What does a binder do with a phenylalanine that shows its ring on the surface of a helix, with loops carrying acidic groups close by? That ring is the landmark of the site explored here, on a bacterial nucleotidyltransferase family protein. The binder is a nanobody, numbered straight along its chain. Everything that follows, structure and verdict alike, is a model's prediction; no experiment stands behind it.

The target sequence: MVTIREIEEKIKKNLPAIKNQFKVIEMGIFGSVVRNEQTRKSDIDILVVLEDEHNDLFNFIRLKNYLEDLFHKKVDLVMKEGIKPRIKDKILKEVQYV

The starting nanobody: EVQLVESGGGLVEAGGSLRLSCVASGLTINIPFMAWFRQVPGQEREFVSHINWNGGTAYYADSVKGRFTISRDNAKNAMYLQMNELKPDDTAVYYCAAFGFPLDDDEPPGLVAFWGQGTQVTVSS

Predicted structure:
């Protein structure tokens, strides 16, 4: 079972590569792992903001795959600007930025 | 709930032009990415072009770059592909795809893909 601390440590170790390779401006963790409600089957929910010139489908998918390889778990990668207004406040209240 | 409908396909001579349209219907949602793919029978779907939600960032497969132009109209939930200088190798079924975050509960799933039924493009030599 993956903990928030393990996720944070792996991201921090790789953060320079993540920012340089995928042009990530902002990255955060949210969802069940932040609420300590995860199970062995839980996905890891990651919130991101990419630089405008690299805010494209391929870069998004490559980052998702990179994170899934890093964590050995399925990652639900979500763009901050793509969240519907109805649930945005809920997600942003719980997100832990790295 | 999101439905994608393609139109504009057909038969055209090499060197000709076609314009494909894709209209999304269903609940109003933000769809950060829309794309065109194409498929020749017996082969896997091939990426053609994609465009982000603000219409400012577009990407093209090398085989179509300079000949195809993608555009998007968010007010109509529509995407277009202008195809110029068509070649017989462009013959395929073209699929519209949308990638978004459908939100029916408190937590969104990751990016979810929606696909159209496809429109046939046939380029004769």
């Amino acid at each position: 079972m993956v903990t928030i601390r393990e996720i944070e440590e792996k991201i921090k170790k790789n953060l320079p590569a993540i920012k340089n390779q995928f042009k990530v401006i902002e990255m955060g963790i949210f969802g069940s792992v932040v609420r300590n409600e995860q199970t062995r089957k839980s996905d890891i929910d990651i919130l991101v903001v990419l630089e405008d010139e690299h805010n494209d489908l391929f870069n998004f998918i490559r980052l998702k795959n990179y994170l899934e390889d890093l964590f050995h778990k399925k990652v639900d990668l979500v763009m901050k600007e793509g969240i519907k207004p109805r649930i945005k406040d809920k997600i942003l209240k719980e997100v832990q930025y790295v | 709930e999101v439905q994608l409908v393609e139109s504009g396909g057909g038969l055209v001579e090499a060197g000709g032009s076609l314009r494909l349209s894709c209209v999304a219907s269903g609940l109003t949602i933000n769809i950060p990415f829309m794309a065109w793919f194409r498929q020749v029978p017996g082969q896997e779907r091939e990426f053609v072009s994609h465009i982000n939600w603000n219409g400012g960032t577009a990407y093209y497969a090398d085989s179509v770059k300079g000949r195809f132009t993608i555009s998007r109209d968010n007010a109509k939930n529509a995407m277009y592909l202008q195809m110029n200088e068509l070649k017989p190798d462009d013959t395929a079924v073209y699929y519209c795809a949308a990638f978004g975050f459908p939100l029916d509960d408190d937590e969104p799933p990751g990016l979810v893909a929606f696909w159209g039924q496809g429109t046939q493009v046939t380029v004769s030599s």

The landmark is target Phe60. Leu57 and Phe58 share its helix, Val78 and Met79 lie on a neighboring strand, and Asp52, Asp56 and Glu81 supply negative charge. Lys84 and Arg86 add positive charge on a loop that also holds Pro85. The starting nanobody has no reliably modelled position on this surface, so its first contacts are unknown.

## Round 1: Ile29Trp/Phe101Leu/Asp106Pro

Ile29 sits in CDR1; Phe101 and Asp106 sit in CDR3. None has a dependable contact to lose. Does the Ile29Trp/Phe101Leu/Asp106Pro variant retain less affinity for the target than the working design?

Prediction: yes, it retains less. The new pose is no more trustworthy than the old, so the contacts cannot say why. The starting design remains the working design.

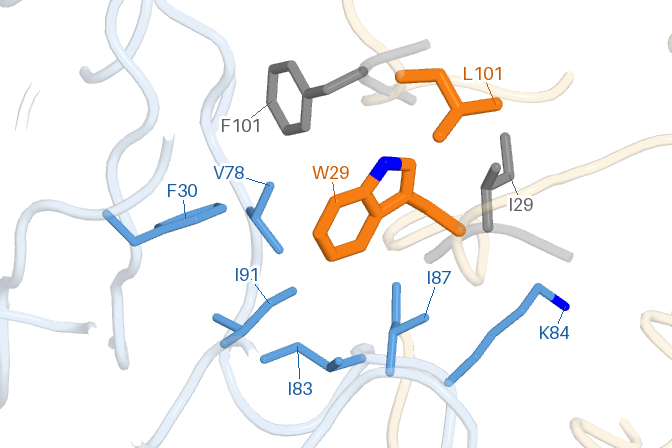
Ile29Trp and Phe101Leu near target Phe30, Val78, Ile83, Lys84, Ile87 and Ile91, with old side chains gray, new ones orange, target residues blue, and the old binder laid onto the new pose. Dashes in these pictures mark polar contacts in a single prediction; a bond that most other predictions lack is treated as absent in the text.

## Round 2: Asn30Ile/Phe33Trp/Tyr59Trp

Asn30 and Phe33 are in CDR1, Tyr59 in CDR2, and their old contacts are equally uncertain. Does Asn30Ile/Phe33Trp/Tyr59Trp sacrifice binding strength?

Prediction: no, strength improves greatly. Trp33 now lies against target Asp56, Leu57, Phe60 and Met79, and its side chain hydrogen-bonds the backbone of Asn55. Trp59 rests on Asp56, while Ile30 just grazes Gly82. A plausible inference is that Trp33 suits a mixed surface, offering a large aromatic face plus one polar group, though the three mutations are not separated. All three carry forward.

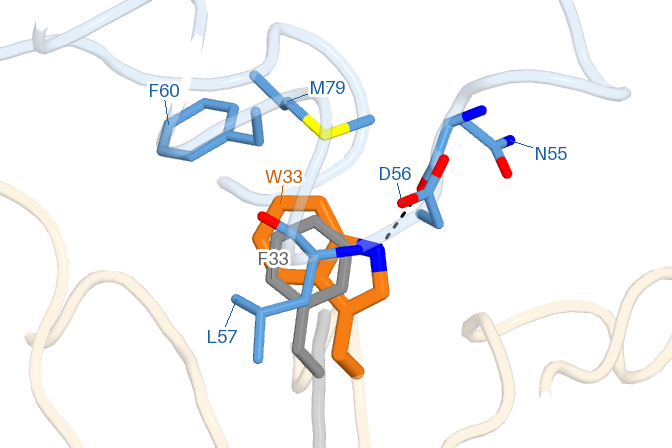
Phe33Trp beside target Asn55, Asp56, Leu57, Phe60 and Met79.

## Round 3: Pro109Asn

Pro109, in CDR3, makes only slight contact with target Asp76. What's the binding verdict on Pro109Asn?

Prediction: indifferent, no real change. Asn109 touches Asp76 and Val78 just as lightly. Elsewhere Ile30 reaches Lys84 and Pro108 reaches Ile87. Perhaps so marginal a contact leaves little to gain or lose. The mutation is not kept, and the working design stays as it is.

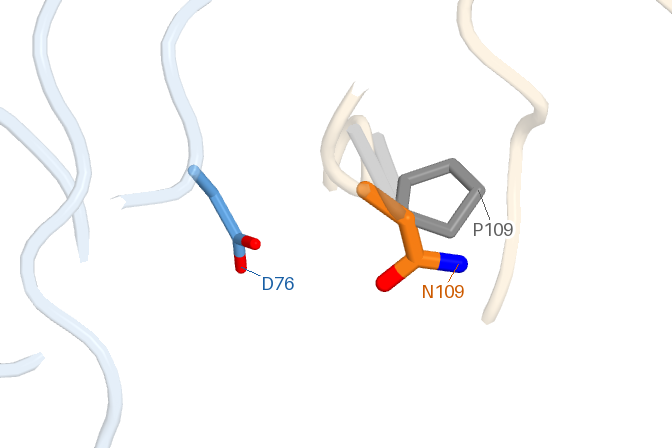
Pro109Asn beside target Asp76.

## Round 4: Gly55Arg/Asp105Pro/Pro109Asn

Pro109Asn returns with company. Gly55, in CDR2, has no lasting contact. Asp105, in CDR3, forms a salt bridge with target Arg86, and its backbone hydrogen-bonds Lys90. True or false: Gly55Arg/Asp105Pro/Pro109Asn strengthens binding to the target.

Prediction: true, binding improves. Arg55 settles against target Asp52, Pro105 lies on Ile87, and Asn109 still only brushes Asp76. Binder Asn52 shifts its hydrogen bond from the side chain of Asn55 to its backbone. Opposite charges at Arg55 and Asp52 may help offset the lost salt bridge, but the shares remain unknown. All three mutations join the working design.

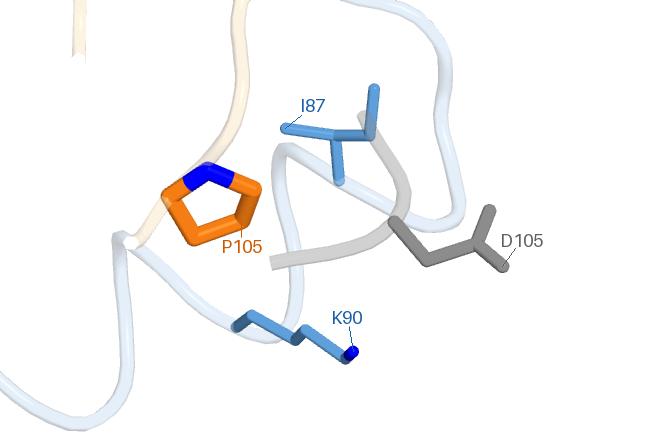
Asp105Pro near target Ile87 and Lys90, with the old binder laid onto the new pose.

## Round 5: Asn109Ile

Asn109 in CDR3 has only its faint touch on target Asp76. Determine whether binding rises after Asn109Ile.

Prediction: no, it falls. Yet Ile109 gains nonpolar contact with Phe30 and Val78. The contacts do not explain the loss; they show only that more greasy contact need not mean stronger predicted binding. Asn109 stays.

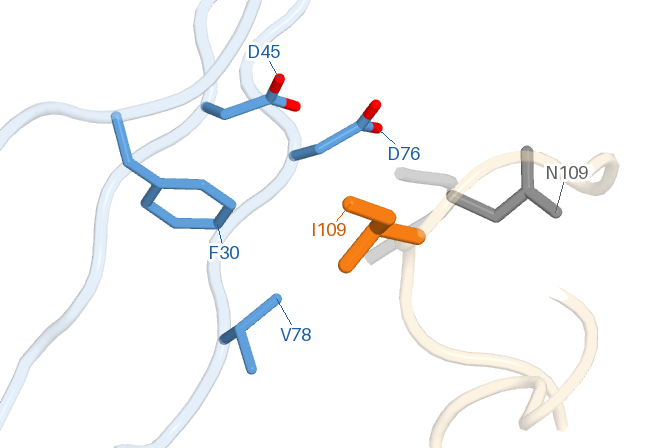
Asn109Ile near target Phe30, Asp45, Asp76 and Val78.

## Round 6: Pro32Ile

Pro32, in CDR1, makes a glancing contact with target Gly82. It would be good to learn whether the Pro32Ile variant is expected to keep, gain or lose binding to the target.

Prediction: likely to gain, and by a large margin. Ile32 sits against Glu81. Trp59 also reaches Asn55 and Pro105 reaches Arg86, while Asn52 gives up its hydrogen bond to the backbone of Asn55. Those wider contacts may contribute, though they look modest beside so large a gain. Ile32 enters the working design.

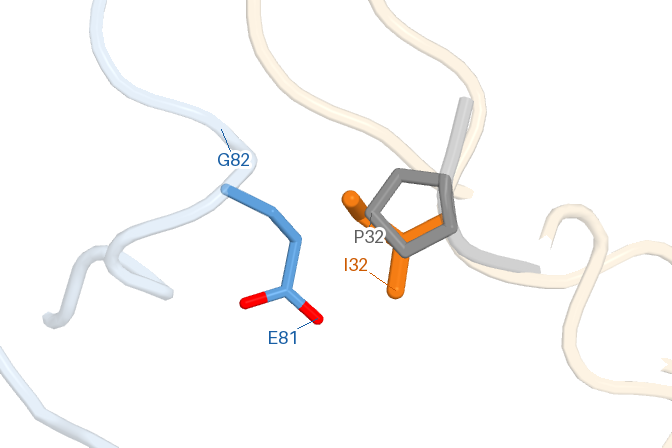
Pro32Ile near target Glu81 and Gly82.

## Round 7: His50Gln/Pro108Leu/Asn109Gly

In this design His50, in CDR2, contacts target Asp56, Leu57 and Phe58, and its side chain hydrogen-bonds the backbone of Leu57. In CDR3, Pro108 lightly meets Asp76 and Lys84, while Asn109 lies on Phe30 and hydrogen-bonds Asp45 and Lys84. Does the His50Gln/Pro108Leu/Asn109Gly variant retain less affinity than the working design?

Prediction: yes, it retains less. Gln50 keeps the hydrogen bond but loses Phe58; Leu108 has no lasting contact; Gly109 only skims Asp76 and Val78. One likely factor is that glycine has no side chain to replace asparagine's hydrogen bonds. The working design is unchanged.

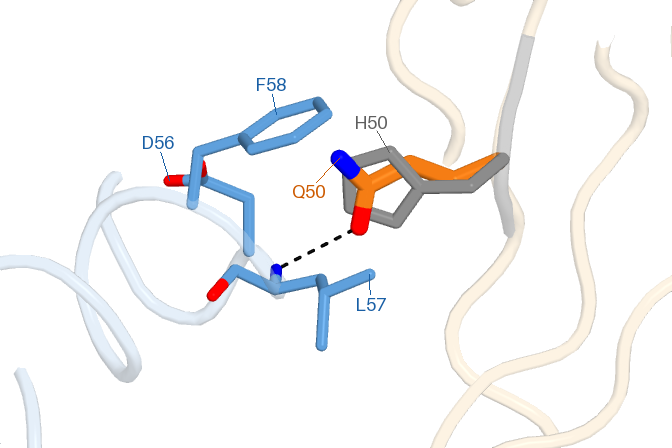
His50Gln beside target Asp56, Leu57 and Phe58.

## Round 8: Ile32Leu/Pro105Phe/Gly110Ser

Ile32 in CDR1 rests on target Glu81. In CDR3, Pro105 covers Arg86 and Ile87, and Gly110 just meets Asp76 and Leu77. Does Ile32Leu/Pro105Phe/Gly110Ser sacrifice binding strength?

Prediction: yes, a great deal of it. Leu32 touches Met79, Glu81 and Gly82, and Ser110 hydrogen-bonds Asp76, but Phe105 holds Arg86 and Ile87 only loosely. Trp33 loses Met79, and both Ile30 and Leu103 leave Pro85. The losses around the mutations may outweigh the local gains. None is kept.

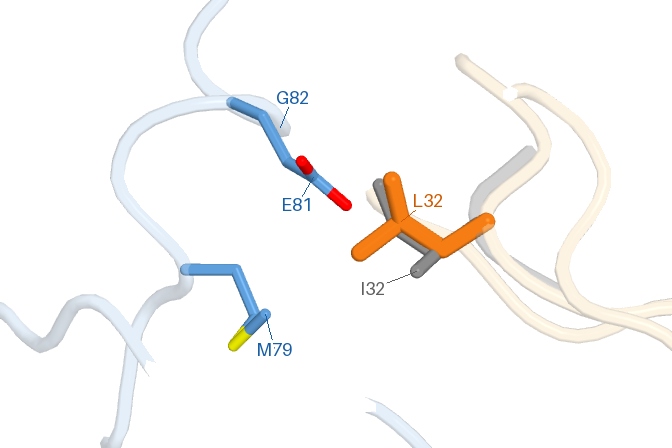
Ile32Leu near target Met79, Glu81 and Gly82.

## Round 9: Ile30Trp/Trp33Met/Leu103Asp

Ile30 in CDR1 lies on target Gly82 and Pro85. Trp33, also in CDR1, spans Asn55, Asp56, Leu57, Phe60 and Met79 and keeps its hydrogen bond to the backbone of Asn55. Leu103 in CDR3 covers Pro85. What's the binding verdict on Ile30Trp/Trp33Met/Leu103Asp?

Prediction: unfavorable, with far weaker binding. No dependable pose remains, so new contacts cannot be read. Methionine's lack of an aromatic ring is one possible cause among three mutations. The working design holds.

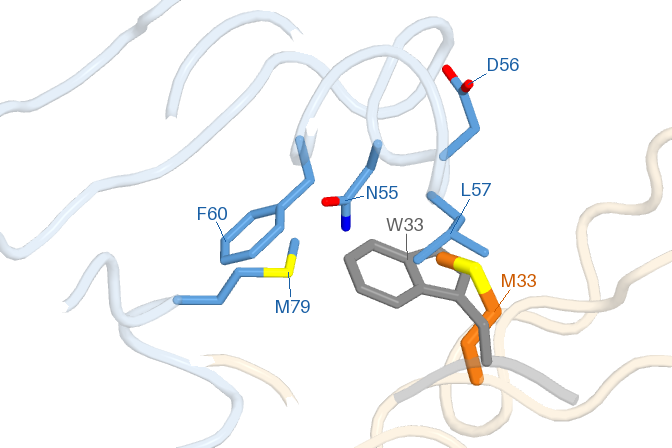
Trp33Met near target Asn55, Asp56, Leu57, Phe60 and Met79.

## Round 10: Trp33Tyr/Asp104Ile/Pro108Ile

Trp33 has the broad contacts just described. In CDR3, the backbone of Asp104 hydrogen-bonds target Lys84, and Pro108 lightly meets Asp76 and Lys84. True or false: Trp33Tyr/Asp104Ile/Pro108Ile strengthens binding to the target.

Prediction: false; binding gets much weaker. Tyr33 hydrogen-bonds the backbone of Asp56 and touches Asp56 and Leu57, but misses Phe60 and Met79. Ile104 barely meets Lys84, while Ile108 finds Phe30 and Ile91. Tyrosine's smaller ring system may cover too little here, though the other mutations share the doubt. Trp33 stays.

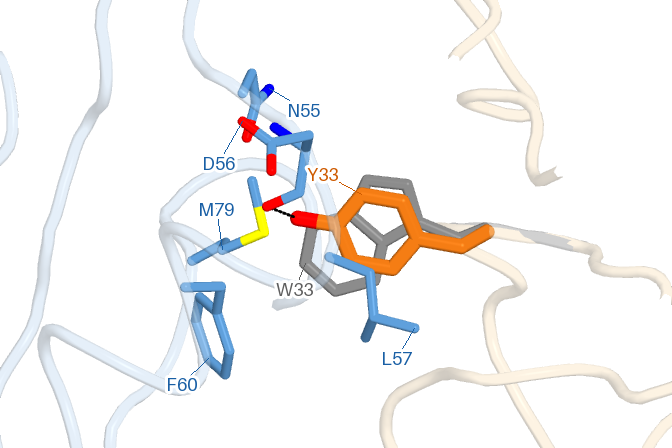
Trp33Tyr near target Asn55, Asp56, Leu57, Phe60 and Met79.

## Round 11: Ile30Pro/Trp33Phe/Phe101Tyr

Ile30 and Trp33, in CDR1, start from the same contacts as before. Phe101, in CDR3, lies across target Phe60, Val78, Met79 and Gly82. Determine whether binding rises after Ile30Pro/Trp33Phe/Phe101Tyr.

Prediction: no, it falls steeply. The pose is again unreliable. Phenylalanine is aromatic but smaller than tryptophan and has no side-chain hydrogen bond to offer, which may matter; the combination hides its share. Nothing carries forward.

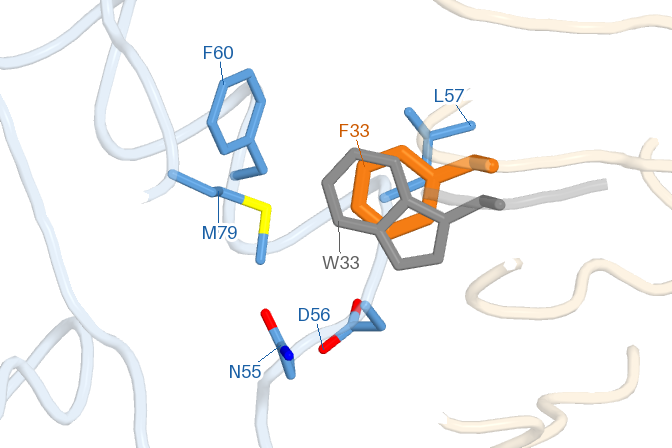
Trp33Phe near target Asn55, Asp56, Leu57, Phe60 and Met79.

## Round 12: Asn52Asp/Arg55Gln/Leu103Phe

Both CDR2 residues face polar neighbors: Asn52 brushes target Asn55, and Arg55 forms a salt bridge with Asp52. Leu103 in CDR3 covers Pro85. Is the Asn52Asp/Arg55Gln/Leu103Phe variant expected to keep, gain or lose binding to the target?

Prediction: likely to lose it. Asp52 of the binder hydrogen-bonds Asn55 but sits near like-charged Glu81. Gln55 only grazes target Asp52, and Phe103 still covers Pro85. Less favorable charge pairing is a reasonable inference. The working design remains.

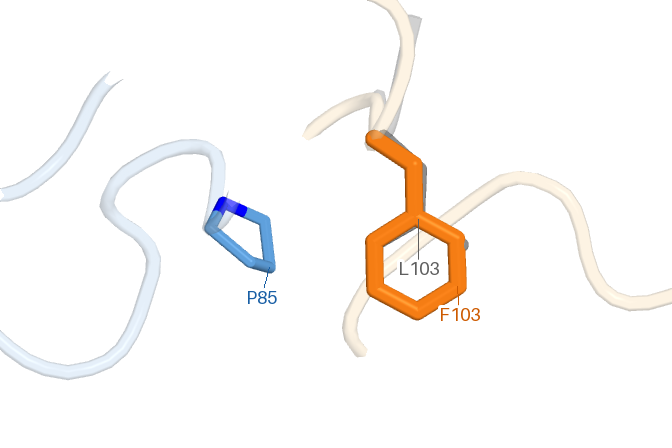
Leu103Phe beside target Pro85.

## Round 13: His50Phe/Phe101Leu/Leu103Ile

His50 in CDR2 touches target Asp56, Leu57 and Phe58 and hydrogen-bonds the backbone of Leu57. In CDR3, Phe101 spans Phe60, Val78, Met79 and Gly82, and Leu103 meets Pro85. Does the His50Phe/Phe101Leu/Leu103Ile variant retain less affinity than the working design?

Prediction: yes, far less. No replacement has a trustworthy contact. Phe50 cannot supply histidine's side-chain hydrogen bond, a possible but unisolated cause. All three mutations are dropped.

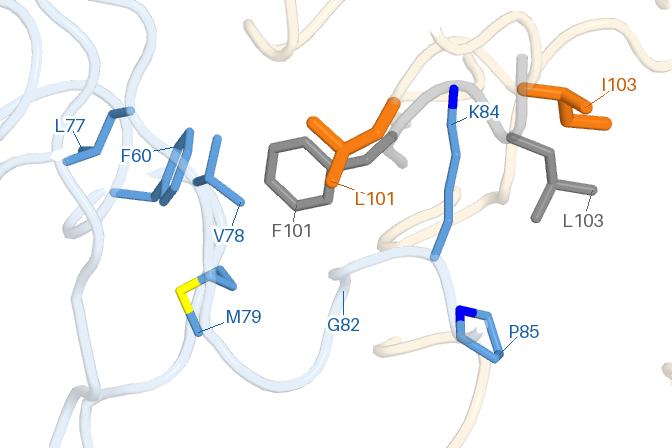
Phe101Leu and Leu103Ile near target Phe60, Leu77, Val78, Met79, Gly82, Lys84 and Pro85.

## Round 14: Arg55Tyr/Phe99Leu/Leu111Pro

Arg55 in CDR2 pairs with target Asp52. In CDR3, Phe99 covers Leu57 and Leu111 covers Phe60. Does Arg55Tyr/Phe99Leu/Leu111Pro sacrifice binding strength?

Prediction: yes, strength is sacrificed. Tyr55 lightly meets Asp52, Asn55 and Glu81; Leu99 and Pro111 keep their old partners, and Asn52 gains a hydrogen bond to Asn55. Loss of arginine's positive charge beside Asp52 may contribute. The working design stands.

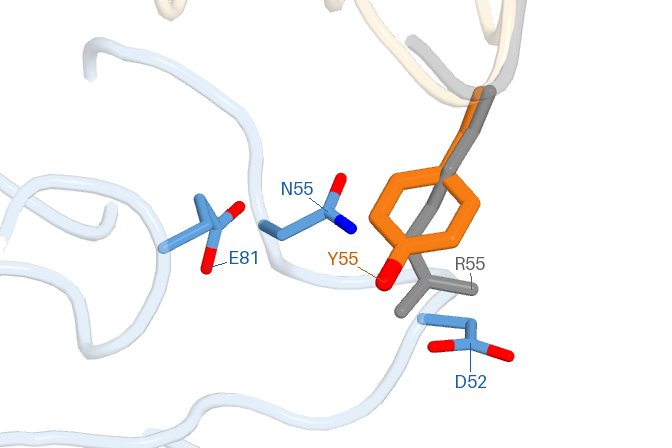
Arg55Tyr near target Asp52, Asn55 and Glu81.

## Round 15: His50Phe/Trp59Lys/Glu107Trp

His50 and Trp59 belong to CDR2. The former has its contacts around target Leu57; the latter covers Asn55 and Asp56. Glu107, in CDR3, hydrogen-bonds Lys84 through its backbone. What's the binding verdict on His50Phe/Trp59Lys/Glu107Trp?

Prediction: unfavorable, weaker binding. Phe50 keeps its neighbors but loses the hydrogen bond. Lys59 forms a salt bridge with Asp56, Trp107 retains the backbone bond, and Ile32 moves from Glu81 to Met79. The new salt bridge may not repay the lost hydrogen bond and aromatic contact. None is adopted.

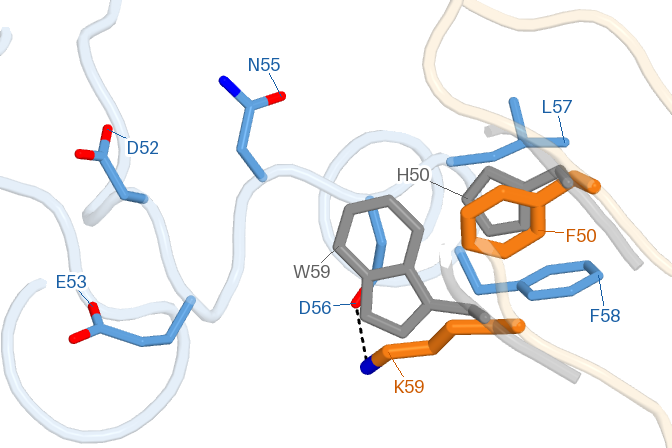
His50Phe and Trp59Lys near target Asp52, Glu53, Asn55, Asp56, Leu57 and Phe58.

## Round 16: Pro105Ser

Pro105 in CDR3 covers target Arg86 and Ile87. True or false: Pro105Ser strengthens binding to the target.

Prediction: false; binding gets weaker. The backbone of Ser105 hydrogen-bonds Lys84, but that of Asp104 no longer does. Asp106 gains a salt bridge with Arg86, and Pro108 reaches Phe30; Ile30 and Leu103 lose Pro85. Small, polar serine may replace proline's nonpolar contact poorly. Pro105 remains.

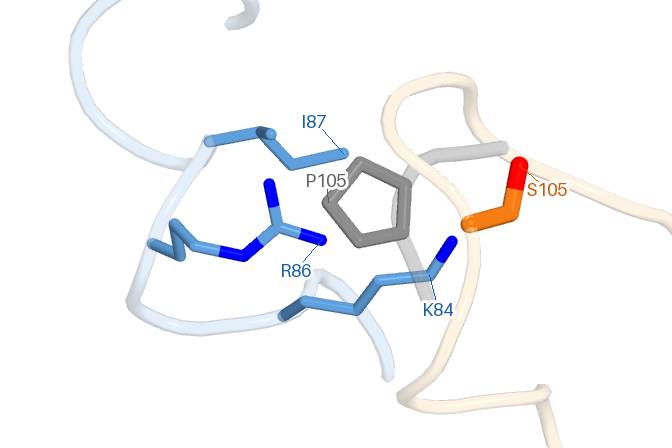
Pro105Ser near target Lys84, Arg86 and Ile87.

## The design that stands

The best design overall is the one reached in Round 6, predicted to bind far better than the start. It carries Asn30Ile, Pro32Ile, Phe33Trp, Gly55Arg, Tyr59Trp, Asp105Pro and Pro109Asn.

The best design's sequence: EVQLVESGGGLVEAGGSLRLSCVASGLTIIIIWMAWFRQVPGQEREFVSHINWNRGTAWYADSVKGRFTISRDNAKNAMYLQMNELKPDDTAVYYCAAFGFPLDPDEPNGLVAFWGQGTQVTVSS

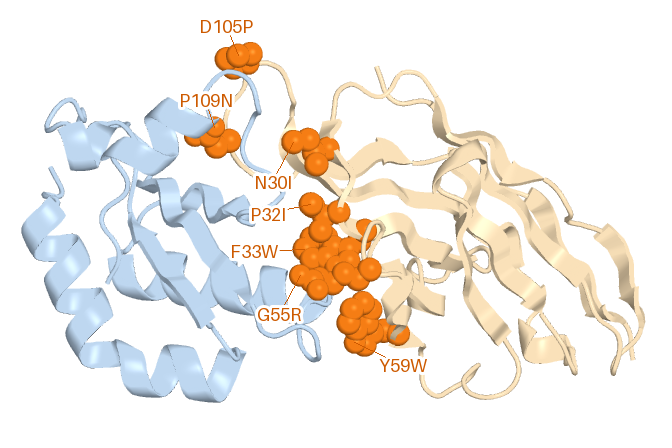
The whole complex, with the target pale blue, the binder pale orange, and the side chains that differ from the start shown as orange spheres.

## What this target wants

The predictions favor a broad aromatic anchor at binder position 33. Tryptophan covers target Leu57, Phe60 and Met79 while hydrogen-bonding the backbone of Asn55; the variants with methionine, tyrosine or phenylalanine there all fall far, though always alongside other mutations. Histidine at 50 and tryptophan at 59 support that center, and glutamine or phenylalanine at 50 appears only in weaker combinations.

Around it, nonpolar CDR3 residues suit the surface: Phe99 on Leu57, Phe101 on Phe60 and the strand, Leu103 on Pro85, and Leu111 on Phe60. At the edges, Arg55 suits acidic Asp52, and extra negative charge near Glu81 looks unwise.

The clearest lessons come from single mutations. Isoleucine is favored over proline at 32, proline over serine at 105, and asparagine over isoleucine at 109, even though asparagine and proline are about equal at 109 in an earlier design. Avoid trading these residues for apparent extra contacts alone: a new touch, hydrogen bond or salt bridge does not guarantee stronger predicted binding.